Engineer: The target is a DUF6531 domain-containing protein from Pseudomonas.

Target sequence: MPGPFPIEWERIYHSRLAEYDQGSLGARWVTEFTTRIDIVGKGVLFHDFDGRSHAFELPKVGKALFNAIEDLLLVRSTDSELVICRGFVRKEYYLRVGDRYYLRKILLENDAGCMLHYEHRHDGRPVLSDIITFQGDAKNVLRHLGTLIDDHGHIKGLWEMR

Starting minibinder sequence: PPDIQISVEEEPDGVNQYISYKGKNYTIRISYHGDDDDDDDDNMYNIDFTVDDDDLSNSEDLFFVLLIAIPIFLRLRR

The two are predicted to dock like this:
């Protein structure tokens, strides 16, 4: 019975995942990097990976807002950049394109983190294409191969080390 | 130990903190977000910050200073 999630497409991804899970190609399934901050009216709405959303007014450049219940710090560092800091050890940098701030960079402790590279489609919408992970000088490039919706409705991206 | 000097100035609607760290002077003011809201949700705080003439954006030192300033404010709030 065909559905909106074709079985043959999933079988192809599972076959490639088994090949990549042997570690020879470095591919693995990861939670999609889909966090973003949307401009809504005079404020912004931060959409977290767990499906929760957090509202803030859009601060002026050089100002921040701290939600003490959620332990979320929102900083506006430039006209086009917002930074979400949680636990003060994870900084998520978002860059504005239109009415949405897209995740561009994550910095963690110990000189670790990642950079996100986007390609622009014909309609101008950014689409995530590569993630560069790093730990000090060591780098890995992950290329987005596809998506899967798991049995719990979570979206996972398949990434290949380039 | 880190070379940090902190001076705190309490006001009715907020706290000013003057922090010297790694040879730079930061001014941090933390205050309640909005005065006339009907919400009982008073755990949202405004933070205004400046540093000397240096570019502030996204520096590791700024976030370290904020990591110090926020807990101090939370202990002082009424």
């Amino acid at each position: 019975m065909p559905g909106p999630f074709p079985i043959e497409w999933e079988r192809i991804y599972h076959s490639r995942l088994a090949e990549y899970d042997q570690g020879s190609l470095g591919a693995r399934w990861v939670t999609e990097f889909t966090t973003r901050i949307d401009i809504v009216g005079k404020g912004v709405l931060f959409h977290d990976f767990d499906g929760r959303s957090h509202a803030f007014e859009l601060p002026k450049v050089g100002k921040a807002l701290f939600n003490a219940i959620e332990d979320l710090l929102l900083v506006r560092s430039t006209d086009s950049e917002l930074v979400i800091c949680r636990g003060f050890v994870r900084k998520e940098y978002y860059l504005r394109v239109g009415d949405r701030y897209y995740l561009r960079k994550i910095l963690l402790e110990n000189d670790a983190g990642c950079m996100l590279h986007y390609e622009h489609r014909h309609d101008g919408r950014p689409v995530l294409s590569d993630i560069i992970t790093f730990q000090g000088d060591a780098k890995n490039v992950l290329r987005h191969l596809g998506t899967l919706i798991d049995d719990h409705g979570h979206i996972k991206g398949l990434w290949e080390m380039r | 130990p880190p070379d940090i000097q902190i001076s705190v100035e309490e006001e009715p609607d907020g706290v000013n903190q003057y922090i010297s760290y790694k040879g730079k002077n930061y001014t941090i003011r933390i205050s309640y977000h909005g005065d006339d809201d009907d919400d009982d949700d008073d755990n949202m705080y405004n933070i205004d910050f400046t540093v000397d003439d240096d570019d502030l954006s996204n520096s590791e030192d700024l976030f370290f200073v904020l990591l110090i300033a926020i807990p101090i404010f939370l202990r002082l709030r009424r």

All the structures and outcomes here are computed predictions, and none has been tested experimentally.

In the first round, is the binder's L66K variant worth pursuing for binding?

Analyst: No, it is predicted to bind worse. L66, in the binder's helix, only grazes the target's L73. The lysine forms a salt bridge with the target's D71 and lies against L73 and C85, but the binder moves. Although its L62 reaches the target's V75, its F63 leaves V75 and V83, and its E60 loses a salt bridge to the target's K91. The new charge pair probably costs more than it returns, so L66 stays.

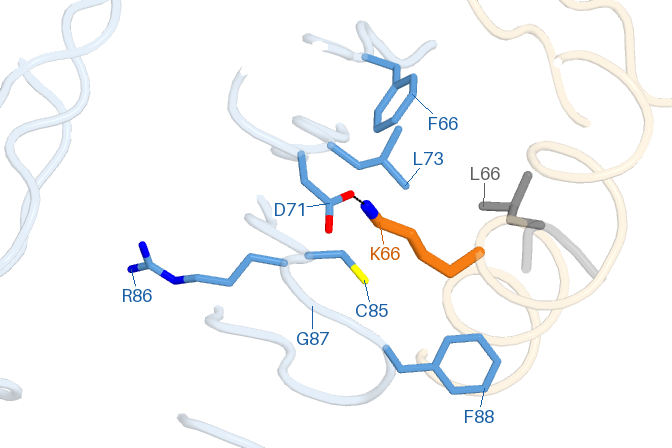
L66K near the target's D71, L73 and C85, with the old binder laid onto the new pose, the old side chain in gray, the new one in orange and target residues in blue. Only one of the repeated predictions is pictured each time, with dashes for its possible hydrogen bonds; the text counts only contacts that most of the models share.

Engineer: With N43F, is binding tightened or loosened?

Analyst: Seemingly neither, in the prediction. This binder loop residue keeps its backbone hydrogen bond to the target's A68 and its contact with I69. The ring adds contact with the target's N67, and the binder's M44 and Y45 settle against the target's F66, to no evident benefit. A backbone bond can survive a very different side chain. N43 remains.

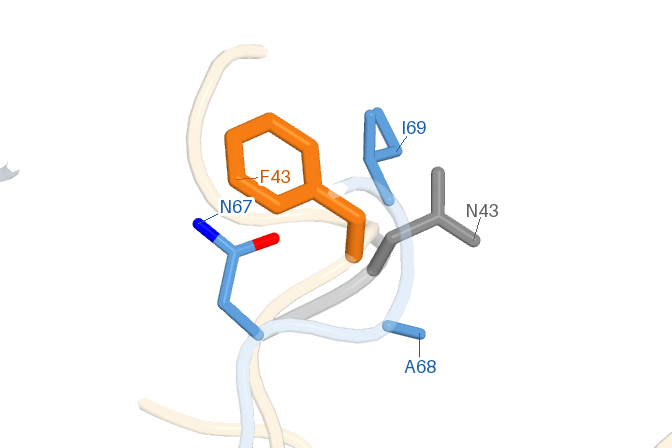
N43F beside the target's N67, A68 and I69.

Engineer: Gain, loss or no change from L74Y?

Analyst: A predicted loss, so it is dropped. The binder's helical L74 brushes the target's F66, while tyrosine brushes A68 instead. A larger, more polar group may suit this nonpolar edge less well, but such faint contacts don't really explain the result.

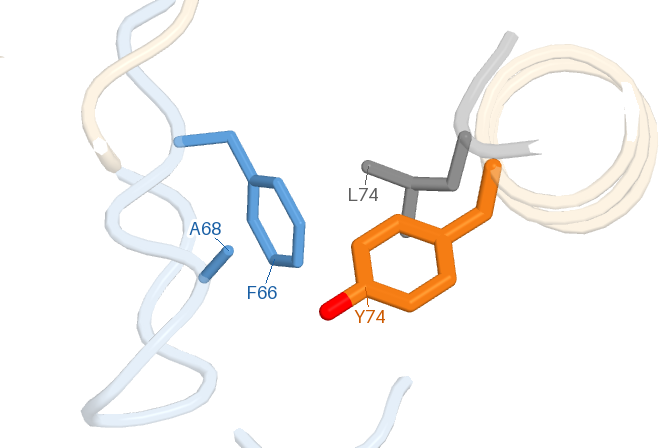
L74Y with the target's F66 and A68.

Engineer: How would you describe the impact of Y45R/I47L on binding?

Analyst: Strongly negative, the predictions suggest. Both sit in the binder's fourth strand, which pairs with a target strand, and their backbone hydrogen bonds to the target's F66 and A64 survive. Leucine still touches A64, but arginine gives up the tyrosine's contact with the target's A68. The binder also loses its H33 hydrogen bond to the target's E57 and its E60 salt bridge to K91. Strand pairing alone appears insufficient, though neither edit can be blamed separately. Both are discarded.

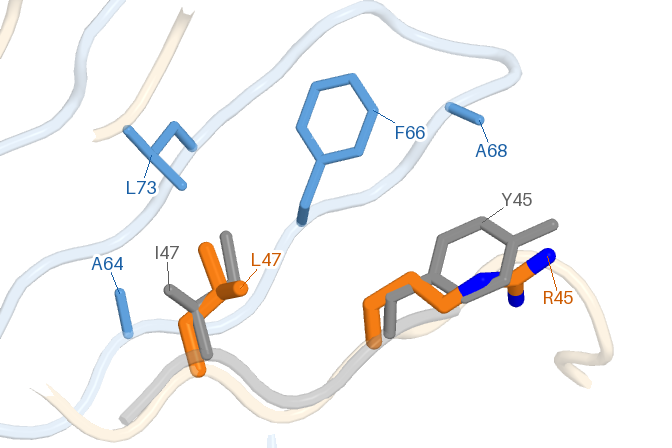
Y45R/I47L with the target's A64, F66, A68 and L73.

Engineer: Does the F49V variant enhance binding to the target?

Analyst: No, it reduces predicted binding. F49, further along that binder strand, covers the target's G62, K63 and V75, whereas valine hardly reaches G62. Glycine has no side chain and leaves room for a neighbour's ring, which valine is probably too short to fill. F49 is retained.

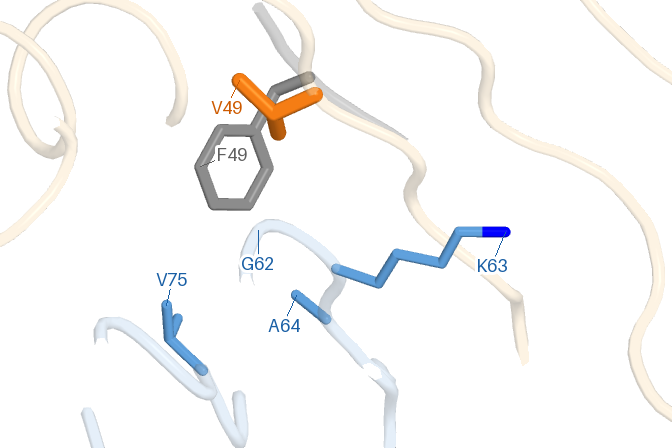
F49V with the target's G62, K63, A64 and V75.

Engineer: Is F63L worth pursuing for binding?

Analyst: Yes, it is expected to bind better. In the binder's helix, phenylalanine rests on the target's V75, V83, C85 and K91. Leucine keeps V83 and K91 and picks up Y93, while the binder's L66 now meets V75. A smaller side chain that is still hydrophobic may let the helix sit more comfortably on the target's sheet. This becomes the best design so far.

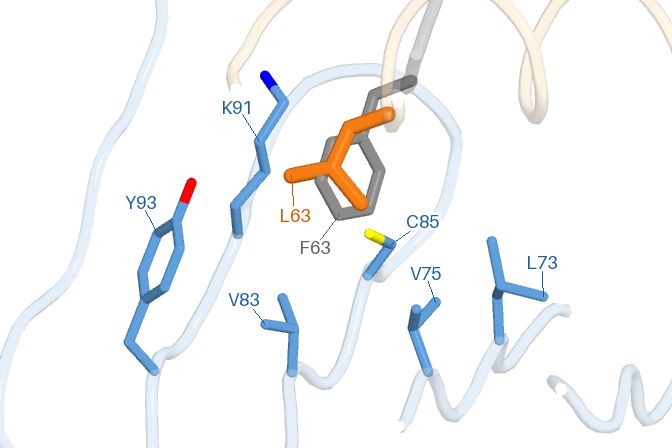
F63L among the target's V75, V83, C85, K91 and Y93.

Engineer: Does R29T tighten or loosen binding?

Analyst: Neither, by the look of the model. Position 29, in the binder's third strand, makes no lasting contact with the target as arginine or threonine, which presumably explains why removing the charge matters so little. The edit isn't carried forward.

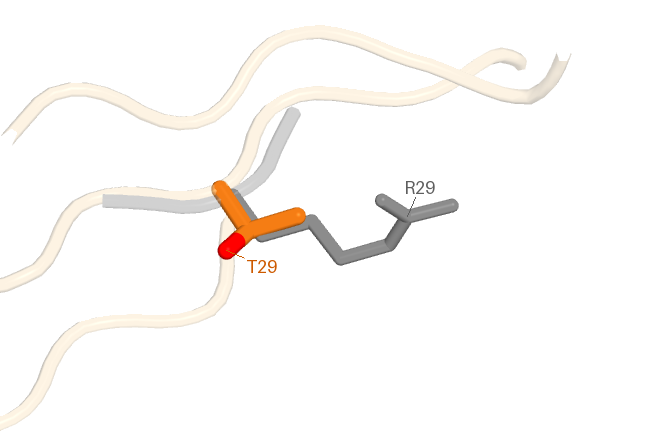
R29T, with no target residue near enough to be drawn.

Engineer: Gain, loss or no change from F49T/L63S?

Analyst: A large computed loss. The binder's F49 loses its packing against the target's G62, K63 and V75, along with a backbone hydrogen bond to G62, and threonine only skims that glycine. Serine at 63 scarcely reaches the target's V83, C85 and K91, and misses Y93. New polar links, from the binder's S59 to the target's E81 and from E60 to K105, don't make up for it. Small polar groups likely leave both patches poorly covered, though their shares can't be separated. Neither edit is kept.

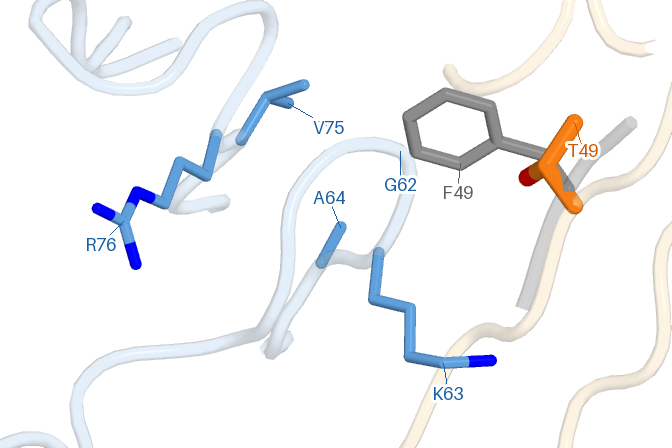
F49T with the target's G62, K63, A64 and V75.

Engineer: What is the impact of L66K now that the binder carries F63L?

Analyst: Very negative, going by the prediction. The binder's L66 now rests on the target's V75. Lysine abandons that for a salt bridge with D71, contact with L73 and a hydrogen bond to the backbone of G87. Meanwhile the binder's F49 loses V75 and its backbone bond to G62. In both backgrounds, the lysine's new partners seem to come at the expense of packing around V75. Leucine stays again.

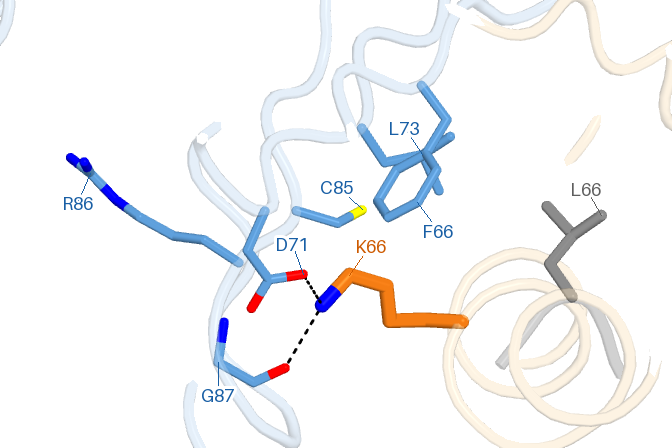
L66K with the target's D71, L73 and G87, the old binder laid onto the new pose.

Engineer: Does L56F enhance binding?

Analyst: No, predicted binding is essentially unaltered. In this binder loop, L56 makes a hydrogen bond through its backbone to the target's S77, while phenylalanine lies against V61 and G62 instead. It looks like an even trade, and L56 is left in place.

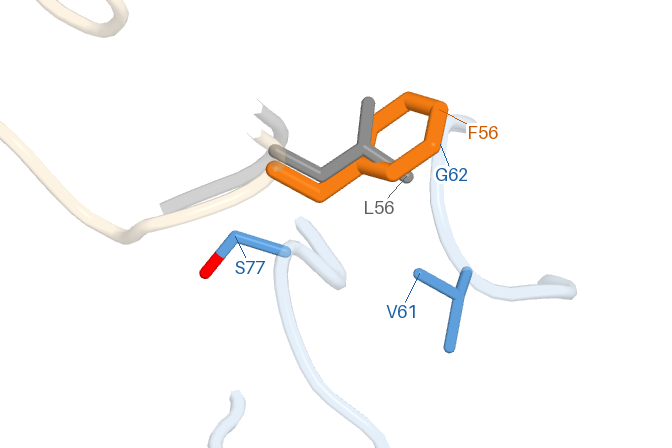
L56F with the target's V61, G62 and S77.

Engineer: Is the E60V/L66F variant worth pursuing?

Analyst: No, it is predicted to bind far worse. Beforehand, the binder's E60 lightly touches the target's L107, and its L66 rests on V75. With both helix edits, the binder has no reliable placement, so there are no new contacts to interpret. Losing the charge or crowding in a ring could be responsible, but that is conjecture. The pair is set aside.

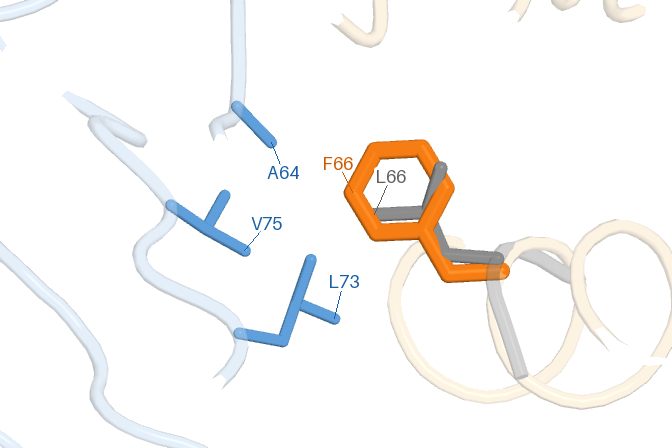
L66F with the target's A64, L73 and V75.

Engineer: With H33K/F49W, is binding tightened or loosened?

Analyst: Tightened, as modelled. The binder's loop residue H33 merely touches the target's E57, whereas lysine forms a salt bridge with it. Tryptophan at 49 lacks the earlier backbone bond to the target's G62, but covers G62, K63 and V75 and extends to A64. In the binder's helix, E60 gains a hydrogen bond to the target's Y93, F64 meets F88, and L67 meets G87. Both the charge match and the broader ring are plausible contributors, so the credit goes to the pair. This is now the best design so far.

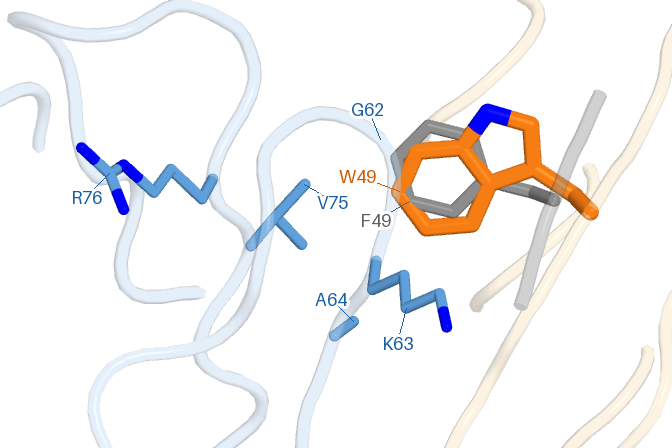
F49W with the target's G62, K63, A64 and V75.

Engineer: Gain, loss or no change from D55E?

Analyst: No change is predicted. Neither acid engages the target consistently from this binder loop, and the charge is the same. The binder's L63 shows added contact with the target's Y93, without apparent effect. D55 stays.

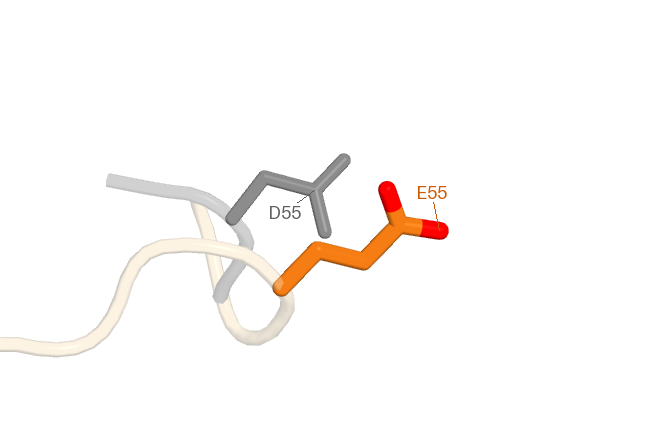
D55E, with no target residue within drawing range.

Engineer: How would you describe the impact of W49I?

Analyst: Most likely very negative for binding, according to the model. Isoleucine restores the backbone bond to the target's G62 and still touches G62 and K63, but it falls short of A64 and V75. The binder's K33 and E60 also lose their salt bridges to the target's E57 and K91, and scattered new contacts don't compensate. Taken with the valine result, this suggests that the site needs the reach of an aromatic ring as well as hydrophobicity. W49 is kept.

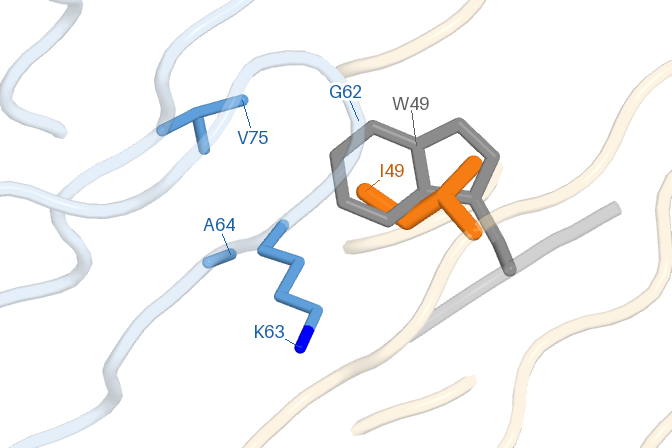
W49I with the target's G62, K63, A64 and V75.

Engineer: Does the S59L variant enhance binding?

Analyst: Yes, it enhances predicted binding. The binder's helical S59 has no persistent partner on the target. Leucine reaches the target's S77 and Y93, and the binder's L63 also comes against Y93. The longer nonpolar side chain probably extends the helix's buried face onto the tyrosine. With S59L added, this is the best design so far.

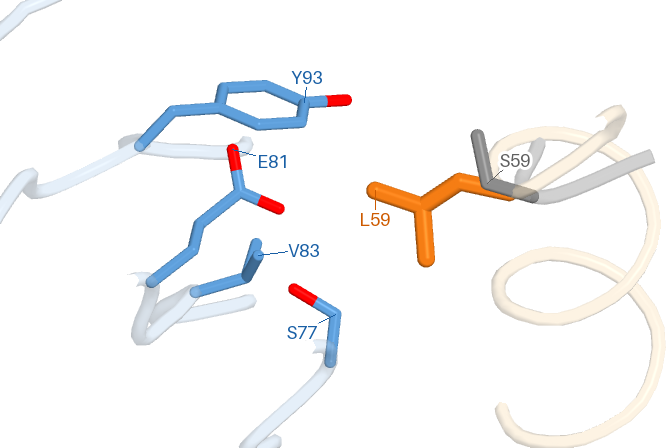
S59L with the target's S77, E81, V83 and Y93.

Engineer: Is D48E worth pursuing?

Analyst: Not for binding, which is predicted to be about the same. D48, in the binder's pairing strand, lies against the target's K63 and forms a salt bridge with it. Glutamate keeps the contact without the bridge, hinting that this charge pair contributes little. The edit isn't adopted.

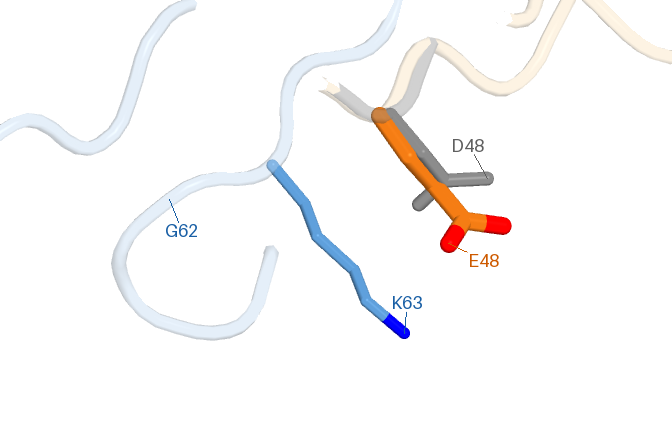
D48E beside the target's G62 and K63.

Engineer: And does I68V tighten binding or loosen it?

Analyst: Apparently neither, in the computed result. Isoleucine and valine at this binder helix position both touch F88 in a target loop, so the extra carbon seems dispensable. I68 carries on unchanged.

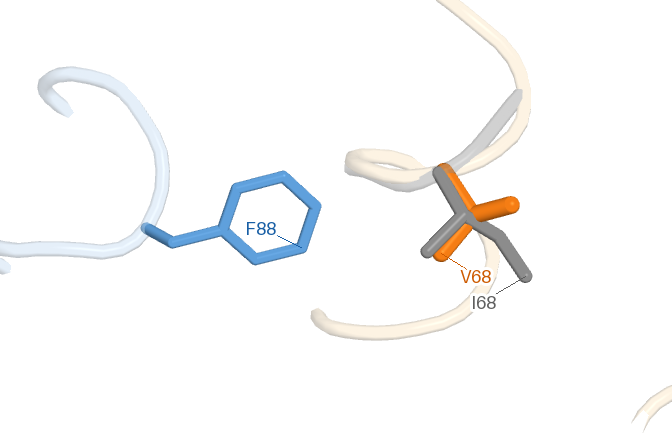
I68V next to the target's F88.

Engineer: Gain, loss or no change from F64Y?

Analyst: No change in expected binding. From the binder's helix, either ring leans on the target's F88, and the added hydroxyl finds no hydrogen-bonding partner on the target. F64 remains.

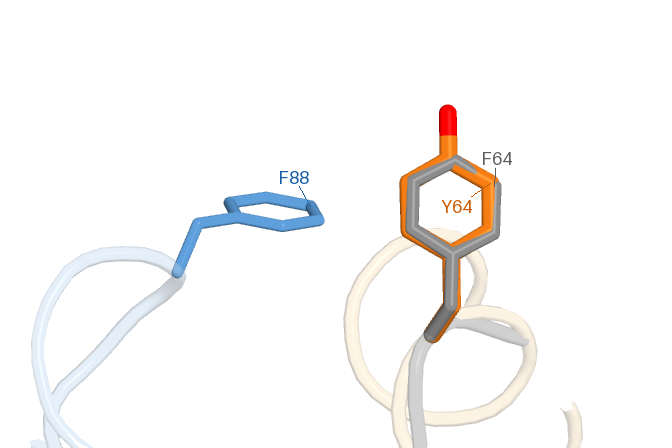
F64Y next to the target's F88.

Engineer: What impact does D48Q have on binding?

Analyst: Negligible, the prediction suggests. Glutamine still lies along the target's K63 and replaces the salt bridge with a hydrogen bond. As with glutamate, losing the bridge costs nothing evident, so this binder position doesn't seem to need a charge. D48 is left as it is.

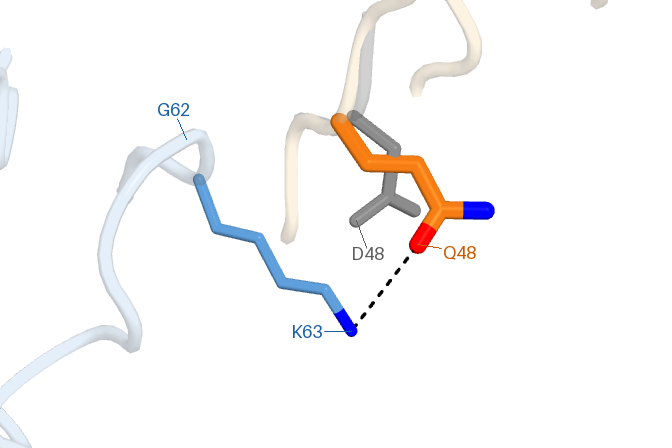
D48Q beside the target's G62 and K63.

Engineer: Which design is best overall?

Analyst: The one carrying H33K/F49W/S59L/F63L. It is predicted to bind far better than the starting design, and its interface is modelled with confidence.

Final sequence: PPDIQISVEEEPDGVNQYISYKGKNYTIRISYKGDDDDDDDDNMYNIDWTVDDDDLSNLEDLLFVLLIAIPIFLRLRR

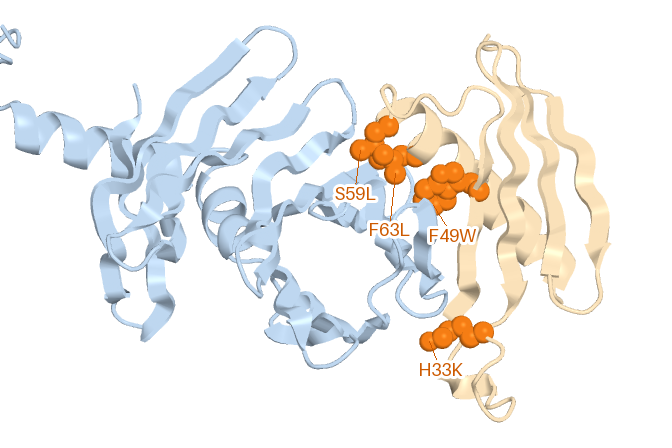
The whole final complex, with the target in pale blue, the binder in pale orange and the side chains that differ from the start as orange spheres.

Engineer: So what does this target want from a binder?

Analyst: The predictions favor a paired strand backed by a hydrophobic helix. The binder's N43, Y45 and I47 make backbone hydrogen bonds to the target's A68, F66 and A64. Binder position 49 does best with a large aromatic side chain spanning the target's G62 to V75. Tryptophan there is favored together with lysine at 33, opposite the target's E57.

On the binder's helix, leucine is favored at 59 and 63, around the target's Y93, and is worth keeping at 66 and 74. The binder's F64, L67 and I68 gather around the target's F88, its I70 covers F66 and L73, and its E60 pairs with K91 and Y93, though the individual worth of these contacts is untested. Binder positions 29, 43, 48, 55, 56, 64 and 68 tolerate the substitutions tried.

The predictions argue against valine or isoleucine at binder position 49, lysine at 66 and tyrosine at 74, as well as the pairs Y45R/I47L, F49T/L63S and E60V/L66F. Above all, they disfavor gaining a salt bridge or hydrogen bond at the price of nonpolar packing around the target's V75.